Client: Which surface of the target, a STAS/SEC14 domain-containing protein from Pelagicoccus, does my nanobody cover?

Target sequence: MPFENTWEDRGYYSRFWGIVPEWEIDVMNREFSDDPRCDTARYQIFDGTDIEAFAVTEREIKKIASNDIGVESYLKNISVALVGSKPEIKAAYQQYVETCQKVNKTWTFRIFDTLAEARQWLQA

Starting nanobody: QVQLQESGGGLVQAGGSLRLSCAASRSIDSNFIMNWYRQPPGMQRELVATILISGGTYYADSVKGRFTISRDRARNTVYLQMNSLKPEDTGVYYCNAIEVRREGGTADRYWGQGTQVTVSS

The predicted pose of the binder on its target:
Amino acid sequence: MPFENTWEDRGYYSRFWGIVPEWEIDVMNREFSDDPRCDTARYQIFDGTDIEAFAVTEREIKKIASNDIGVESYLKNISVALVGSKPEIKAAYQQYVETCQKVNKTWTFRIFDTLAEARQWLQA
Amino acid sequence: QVQLQESGGGLVQAGGSLRLSCAASRSIDSNFIMNWYRQPPGMQRELVATILISGGTYYADSVKGRFTISRDRARNTVYLQMNSLKPEDTGVYYCNAIEVRREGGTADRYWGQGTQVTVSS
């Protein structure tokens, strides 16, 4: 399913829509971590404004979080903004954030209703 | 198509408990997000609880700690256990399902007809 990735001056912007399976998130994460610009990145934005639903199991959430630990081993202290206003999308974000916070020590995760709010947080 | 039928509503005194059931016309397996909504008298419908494909749950702040959503896949049924009921919990409770099709990238949404819950003081 469709998604878009964009490198910004100090960060990474990813936009997803429709039904989002784990493999799309995995591709996004590999494109981030494999690019030399990752070394100086300060933030990631996961823009789920147009996501209808996640097709992601509990085991797949743990896999995504485990891969994040690998990236955190050499990229410390980035801010991750998760964008989406639909209650079921925010619930999925919360489950993911809780899983990540158990194992990821330096990244900061926050959930926002809108992209504008996320960008305000990241620039402040 | 999925048909959803709620049951278990009724009149209960404050402090009491009810268990709502939502029976589905076919399997509600790992491709379904299941929700309970409620509509208080004269108000808009609001989300009460969610159980995700991943098994994660969400509760509105007003019911957190008192309500529990659960799914029995063998019976194709979703439950809402409502404890320590308050008059403000009064309303019509609706079951809602989102069927996610991983291969087609689409989702379908279904609503039940609702069941009345009335909590007297």
């Amino acid at each position: 399913m469709p998604f878009e990735n964009t490198w910004e001056d100090r960060g990474y912007y990813s936009r997803f829509w429709g039904i989002v399976p784990e493999w799309e998130i995995d591709v996004m994460n590999r494109e981030f971590s494999d690019d030399p610009r990752c070394d100086t990145a300060r933030y990631q934005i996961f823009d789920g404004t147009d996501i209808e639903a996640f097709a992601v199991t509990e085991r797949e959430i743990k896999k995504i979080a485990s891969n994040d630990i690998g990236v955190e081993s050499y990229l410390k202290n980035i801010s991750v903004a998760l964008v989406g206003s639909k209650p079921e999308i925010k619930a999925a974000y919360q489950q993911y954030v809780e899983t990540c916070q158990k194992v990821n020590k330096t990244w900061t995760f926050r959930i926002f209703d809108t992209l504008a709010e996320a960008r305000q947080w990241l620039q402040a | 198509q999925v048909q959803l039928q709620e049951s278990g509503g009724g009149l209960v005194q404050a402090g009491g408990s009810l268990r709502l059931s939502c029976a589905a016309s076919r399997s509600i397996d790992s491709n379904f997000i299941m929700n309970w909504y409620r509509q208080p008298p004269g108000m808009q419908r609001e989300l009460v609880a969610t159980i995700l494909i991943s098994g994660g749950t969400y509760y509105a702040d007003s019911v957190k700690g008192r309500f529990t959503i659960s799914r029995d896949r063998a019976r194709n049924t979703v439950y809402l256990q409502m404890n320590s009921l308050k008059p403000e919990d009064t309303g019509v409770y609706y079951c809602n399902a989102i069927e996610v099709r991983r291969e087609g990238g689409t989702a379908d949404r279904y609503w039940g007809q609702g069941t009345q819950v009335t909590v007297s003081s």

Consultant: It covers loop residues around the target's Ile19 and Ala55 to Thr57, and a helical face from Pro87 to Gln95. Numbering runs sequentially along each chain, without an antibody scheme. Every structure and binding effect here is a computed prediction, not a measurement.

Client: The binder's CDR3 residue Arg102 packs against the target's Ala55, hydrogen-bonds to its backbone and forms a salt bridge with Glu60. Does arginine 102 to histidine raise, lower or preserve predicted binding?

Consultant: It lowers it sharply, leaving no reliable pose. Histidine is shorter and mostly uncharged, so it probably cannot replace those contacts.

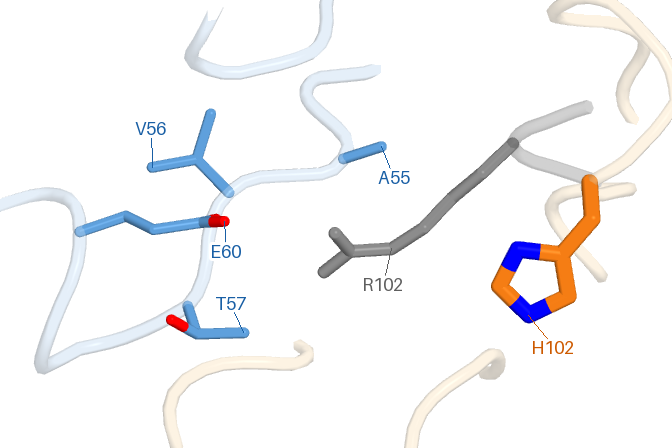
Arginine 102 to histidine on the earlier pose, old side chain gray and new orange, with target Ala55 and Glu60 in blue. Each close-up shows one of several predicted models, with close polar atoms joined by dashes; some don't hold up in repeat predictions, and the text doesn't count them.

Client: Next come serine 54 to tyrosine, glycine 105 to asparagine and arginine 109 to proline. In CDR2, Ser54 meets the target's Thr57 and hydrogen-bonds to Gln95; the others graze its Ile19 and Glu52, respectively. Is predicted binding poorer, as my colleague thinks?

Consultant: Yes, far poorer, and the placement is uncertain. Tyrosine may crowd serine's site, but the substitutions are not separated.

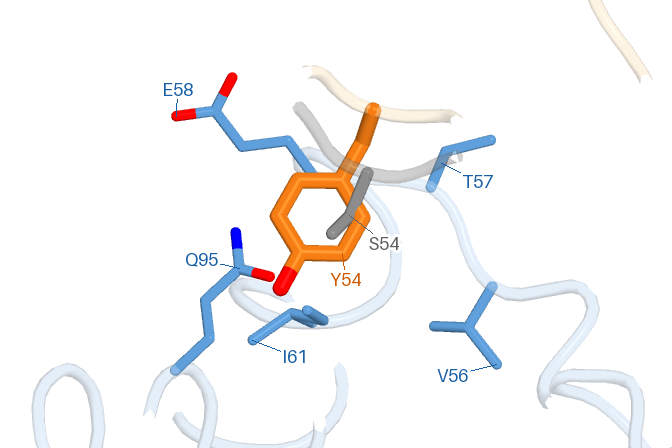
Serine 54 to tyrosine on the earlier pose, near target Thr57 and Gln95.

Client: The binder's Ile53 brushes the target's Phe54, Ala55 and Val56. Is isoleucine 53 to glutamate a predicted improvement?

Consultant: No, a large regression, with no dependable pose. A charge may be unwelcome beside those nonpolar residues.

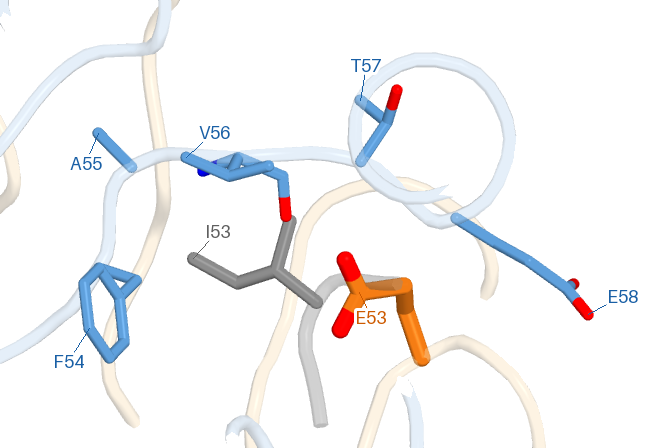
Isoleucine 53 to glutamate, near target Phe54, Ala55 and Val56.

Client: Ser54 meets the target's Thr57 and Gln95, while Gly105 and Thr106 graze its Ile19. True or false: serine 54 to aspartate, glycine 105 to glutamine and threonine 106 to alanine together strengthen predicted binding.

Consultant: False; it gets much weaker, and the pose is unresolved. Aspartate cannot donate a hydrogen bond as serine's hydroxyl does, though any of the three could be responsible.

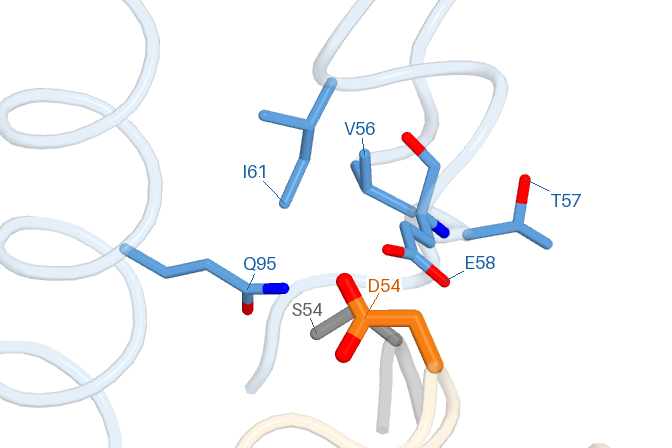
Serine 54 to aspartate on the earlier pose, near target Thr57, Glu58 and Gln95.

Client: Gly104, in CDR3, has no lasting target contact. If the binder carried glycine 104 to leucine, would predicted binding get stronger?

Consultant: No, it would stay about the same. Leucine finds no partner either, so the position probably points away.

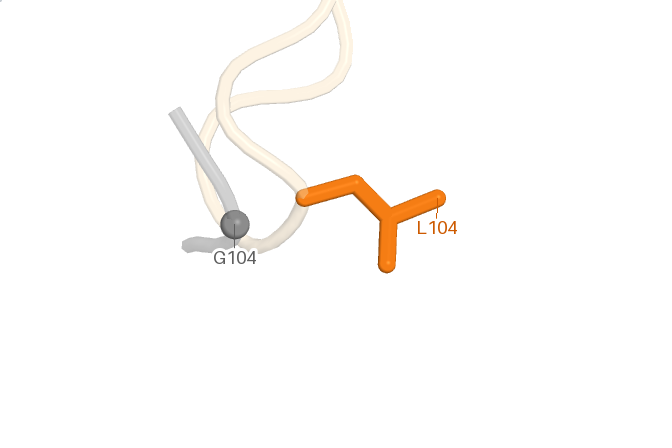
Glycine 104 to leucine, with no target residue close enough to draw.

Client: In CDR2, Leu52 rests on the target's Ala91 and Ala92. Does leucine 52 to proline raise, lower or preserve predicted binding?

Consultant: It lowers it, and no clear pose emerges. Proline's rigid backbone may distort CDR2.

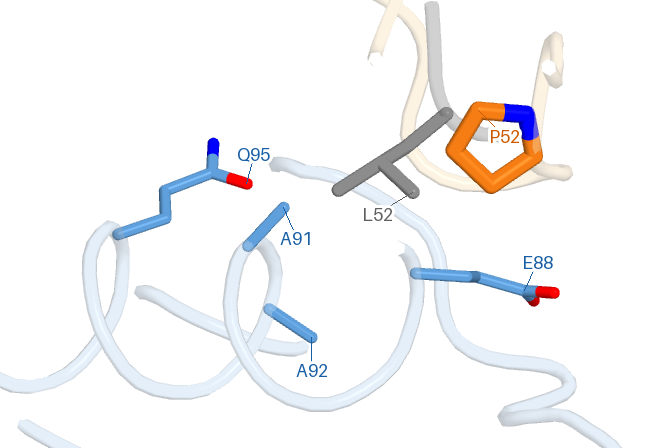
Leucine 52 to proline, near target Ala91 and Ala92.

Client: Serine 54 to leucine replaces the side chain meeting the target's Thr57 and Gln95. Is my colleague right to expect poorer binding?

Consultant: Yes, it is predicted to be far poorer, without a trustworthy pose. Leucine adds bulk and lacks the hydroxyl; either could matter.

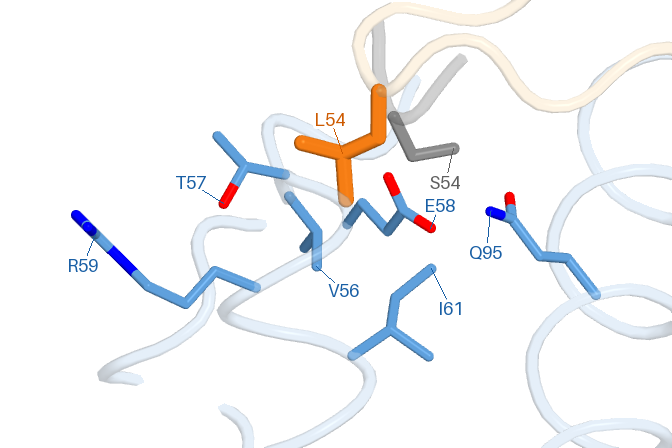
Serine 54 to leucine on the earlier pose, near target Thr57, Ile61 and Gln95.

Client: The binder's Gly56 grazes the target's Gln95, Tyr58 lies against Ala91, and Gly105 brushes Ile19. Are glycine 56 to proline, tyrosine 58 to glycine and glycine 105 to serine together a predicted improvement?

Consultant: No, a large regression, with the placement in doubt. Stiffening CDR2 or removing its aromatic ring could each explain it.

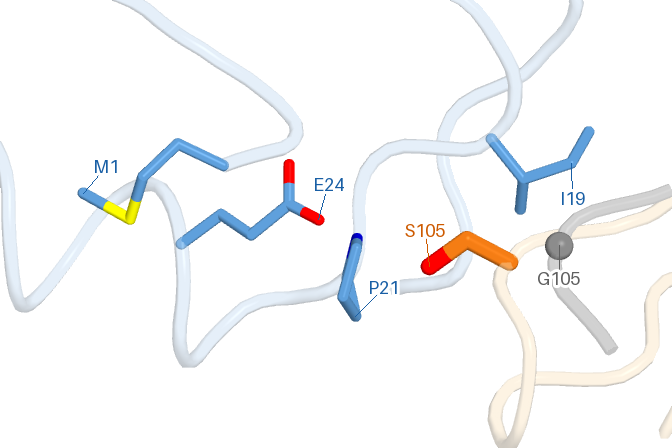
Glycine 105 to serine, near target Ile19, Pro21 and Glu24.

Client: True or false: serine 54 to glycine, at the contact with the target's Thr57 and Gln95, strengthens predicted binding.

Consultant: False; it gets much weaker, with no settled pose. Bulk alone therefore cannot explain this position, and serine's hydroxyl probably matters.

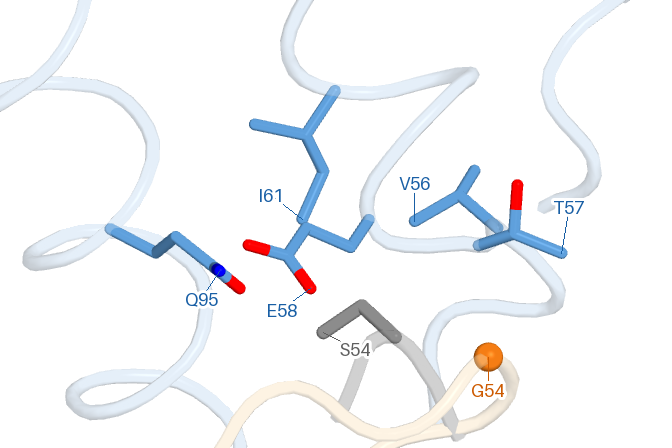
Serine 54 to glycine, near target Thr57 and Gln95.

Client: Gly105 only skims the target's Ile19. With glycine 105 to arginine, would predicted binding get stronger?

Consultant: Yes, and this mutant becomes the running best. Arg105 packs against the target's Pro2, Ile19 and Pro21, hydrogen-bonds to the Ile19 backbone and forms a salt bridge with Glu24. Its long stem apparently covers a nonpolar patch while its charged tip reaches the acid.

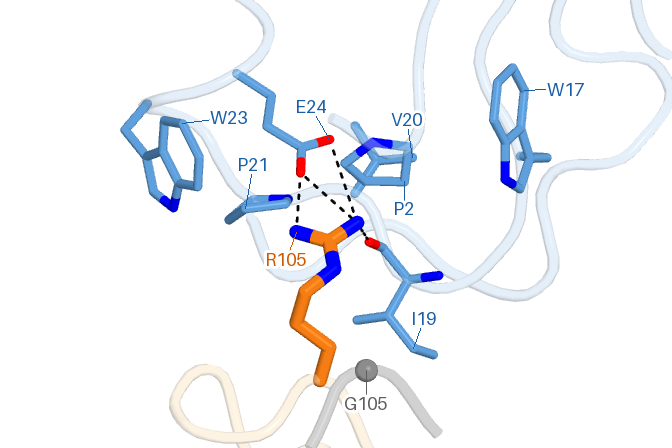
Glycine 105 to arginine, near target Pro2, Ile19, Pro21 and Glu24.

Client: In the running best, Ala107 lightly touches the target's Ile19 and Glu52. Does alanine 107 to glycine raise, lower or preserve predicted binding?

Consultant: It lowers it greatly, and the pose becomes unreliable. Such light contacts hardly explain that; glycine may loosen CDR3.

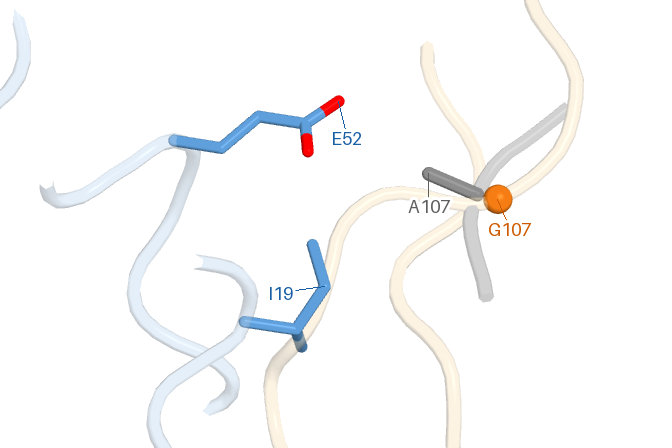
Alanine 107 to glycine on the earlier pose, near target Ile19 and Glu52.

Client: Consider tyrosine 58 to phenylalanine, arginine 101 to asparagine and alanine 107 to isoleucine. Tyr58 now rests on the target's Pro87, Arg101 has no regular partner, and Ala107 grazes Ile19 and Glu52. Is predicted binding poorer, as my colleague suspects?

Consultant: Yes. The binder sits differently, with Phe58 against the target's Ala55 and neither Asn101 nor Ile107 in sustained contact. Isoleucine might reshape CDR3, but its effect is not isolated.

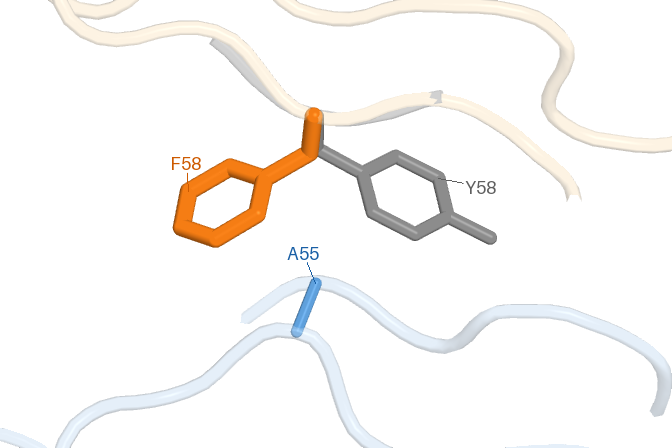
Tyrosine 58 to phenylalanine, with the old binder laid onto the new pose, near target Ala55.

Client: Is arginine 101 to asparagine alone, at that position without a partner, a predicted improvement?

Consultant: No, it is about level. Asn101 also stays clear of the target, although the binder's Arg105 loses its packing on the target's Ile19. This suggests that the previous drop involves the other substitutions. Arg101 stays.

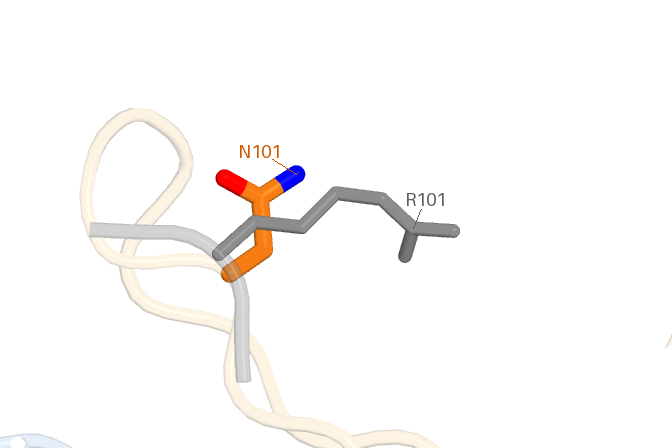
Arginine 101 to asparagine, with no target residue close enough to draw.

Client: Leu52 covers the target's Ala91 and Ala92, Gly56's backbone hydrogen-bonds to Gln95, and Arg102 engages Ala55 and Glu60. True or false: leucine 52 to isoleucine, glycine 56 to isoleucine and arginine 102 to tyrosine together strengthen predicted binding.

Consultant: False; it gets far weaker, with no convincing pose. Losing Arg102 is a plausible cause, given the histidine mutant, but the branched CDR2 side chains may contribute.

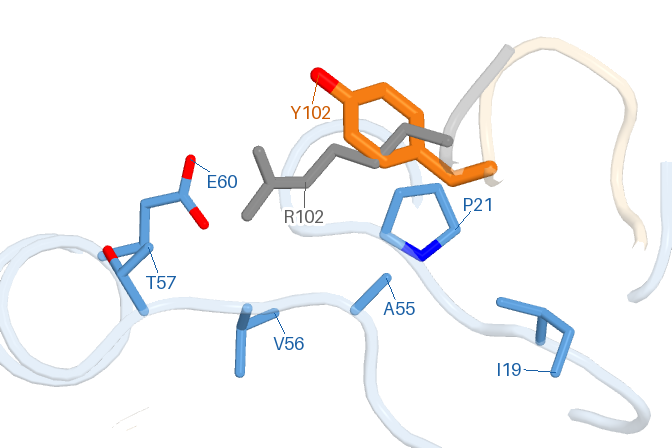
Arginine 102 to tyrosine, near target Ala55 and Glu60.

Client: In CDR1, Ser30 makes no persistent contact; Leu52 lies on the target's Ala91 and Ala92, and Tyr58 on Pro87. With serine 30 to aspartate, leucine 52 to alanine and tyrosine 58 to phenylalanine, would predicted binding get stronger?

Consultant: Yes, much stronger, making this the running best. Asp30 meets the target's Thr57, Ala52 just brushes Glu88, Ala91 and Ala92, and Phe58 packs against Pro87, Lys90 and Ala91. The binder's Ile33 and Thr50 gain contact with the target's Glu88, while Arg102 loses its salt bridge. The smaller alanine may let the helix settle closer, but no substitution earns sole credit.

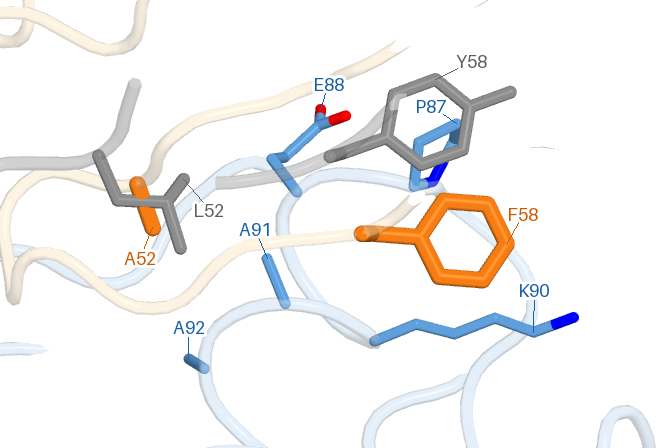
Tyrosine 58 to phenylalanine and leucine 52 to alanine, near target Pro87, Glu88, Lys90, Ala91 and Ala92.

Client: Ser54 now packs against the target's Ile61, shares a backbone hydrogen bond with Val56, and bonds to Gln95 through both backbone and side chain. Does serine 54 to glycine raise, lower or preserve predicted binding here?

Consultant: It lowers it sharply. Gly54 merely grazes the target's Thr57. Even the backbone bonds vanish, suggesting that serine's side chain holds the loop in place.

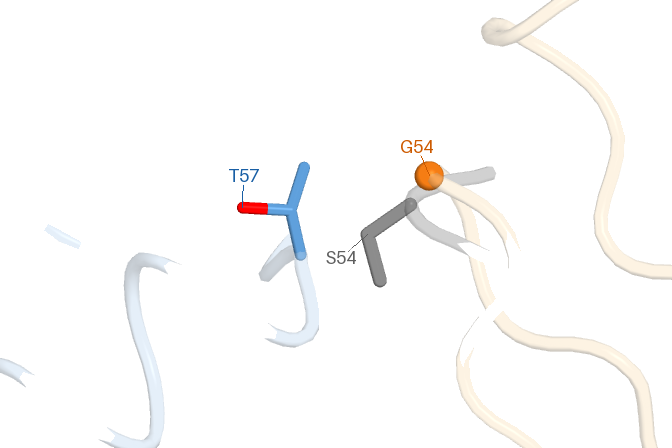
Serine 54 to glycine, with the old binder laid onto the new pose, near target Thr57.

Client: Which design is best overall?

Consultant: The one carrying serine 30 to aspartate, leucine 52 to alanine, tyrosine 58 to phenylalanine and glycine 105 to arginine. Its predicted binding is far better than the start's, and its interface is modelled with confidence.

Final nanobody: QVQLQESGGGLVQAGGSLRLSCAASRSIDDNFIMNWYRQPPGMQRELVATIAISGGTFYADSVKGRFTISRDRARNTVYLQMNSLKPEDTGVYYCNAIEVRREGRTADRYWGQGTQVTVSS

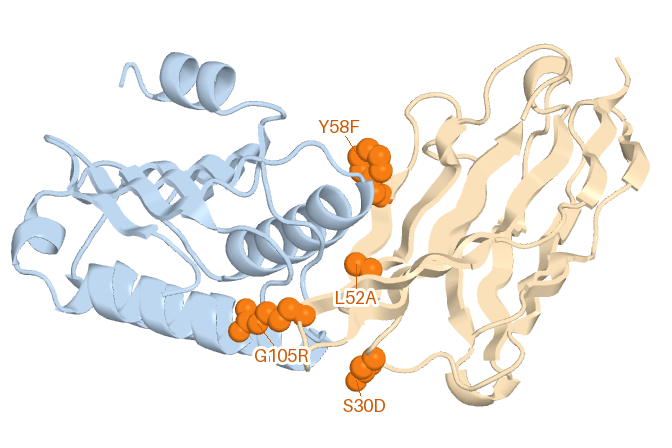
The final complex, target pale blue and binder pale orange, with side chains that differ from the start as orange spheres.

Client: What does this target want from a binder?

Consultant: The predictions favor a small hydroxyl side chain at binder position 54, with Gly56 nearby, to engage the target's Gln95. They favor long, positive arginines at 102, against the target's Ala55, and at 105, across Ile19 and Pro21 to Glu24. The binder's Leu47 and Val100 supply nonpolar packing on the target's Pro87 and Ile19. Asp30, small Ala52 and aromatic Phe58 are favored as a set.

Binder positions 101 and 104 tolerate the substitutions tried. The predictions argue against replacing Ser54 or Arg102, and against proline at 52, glutamate at 53 or glycine at 107.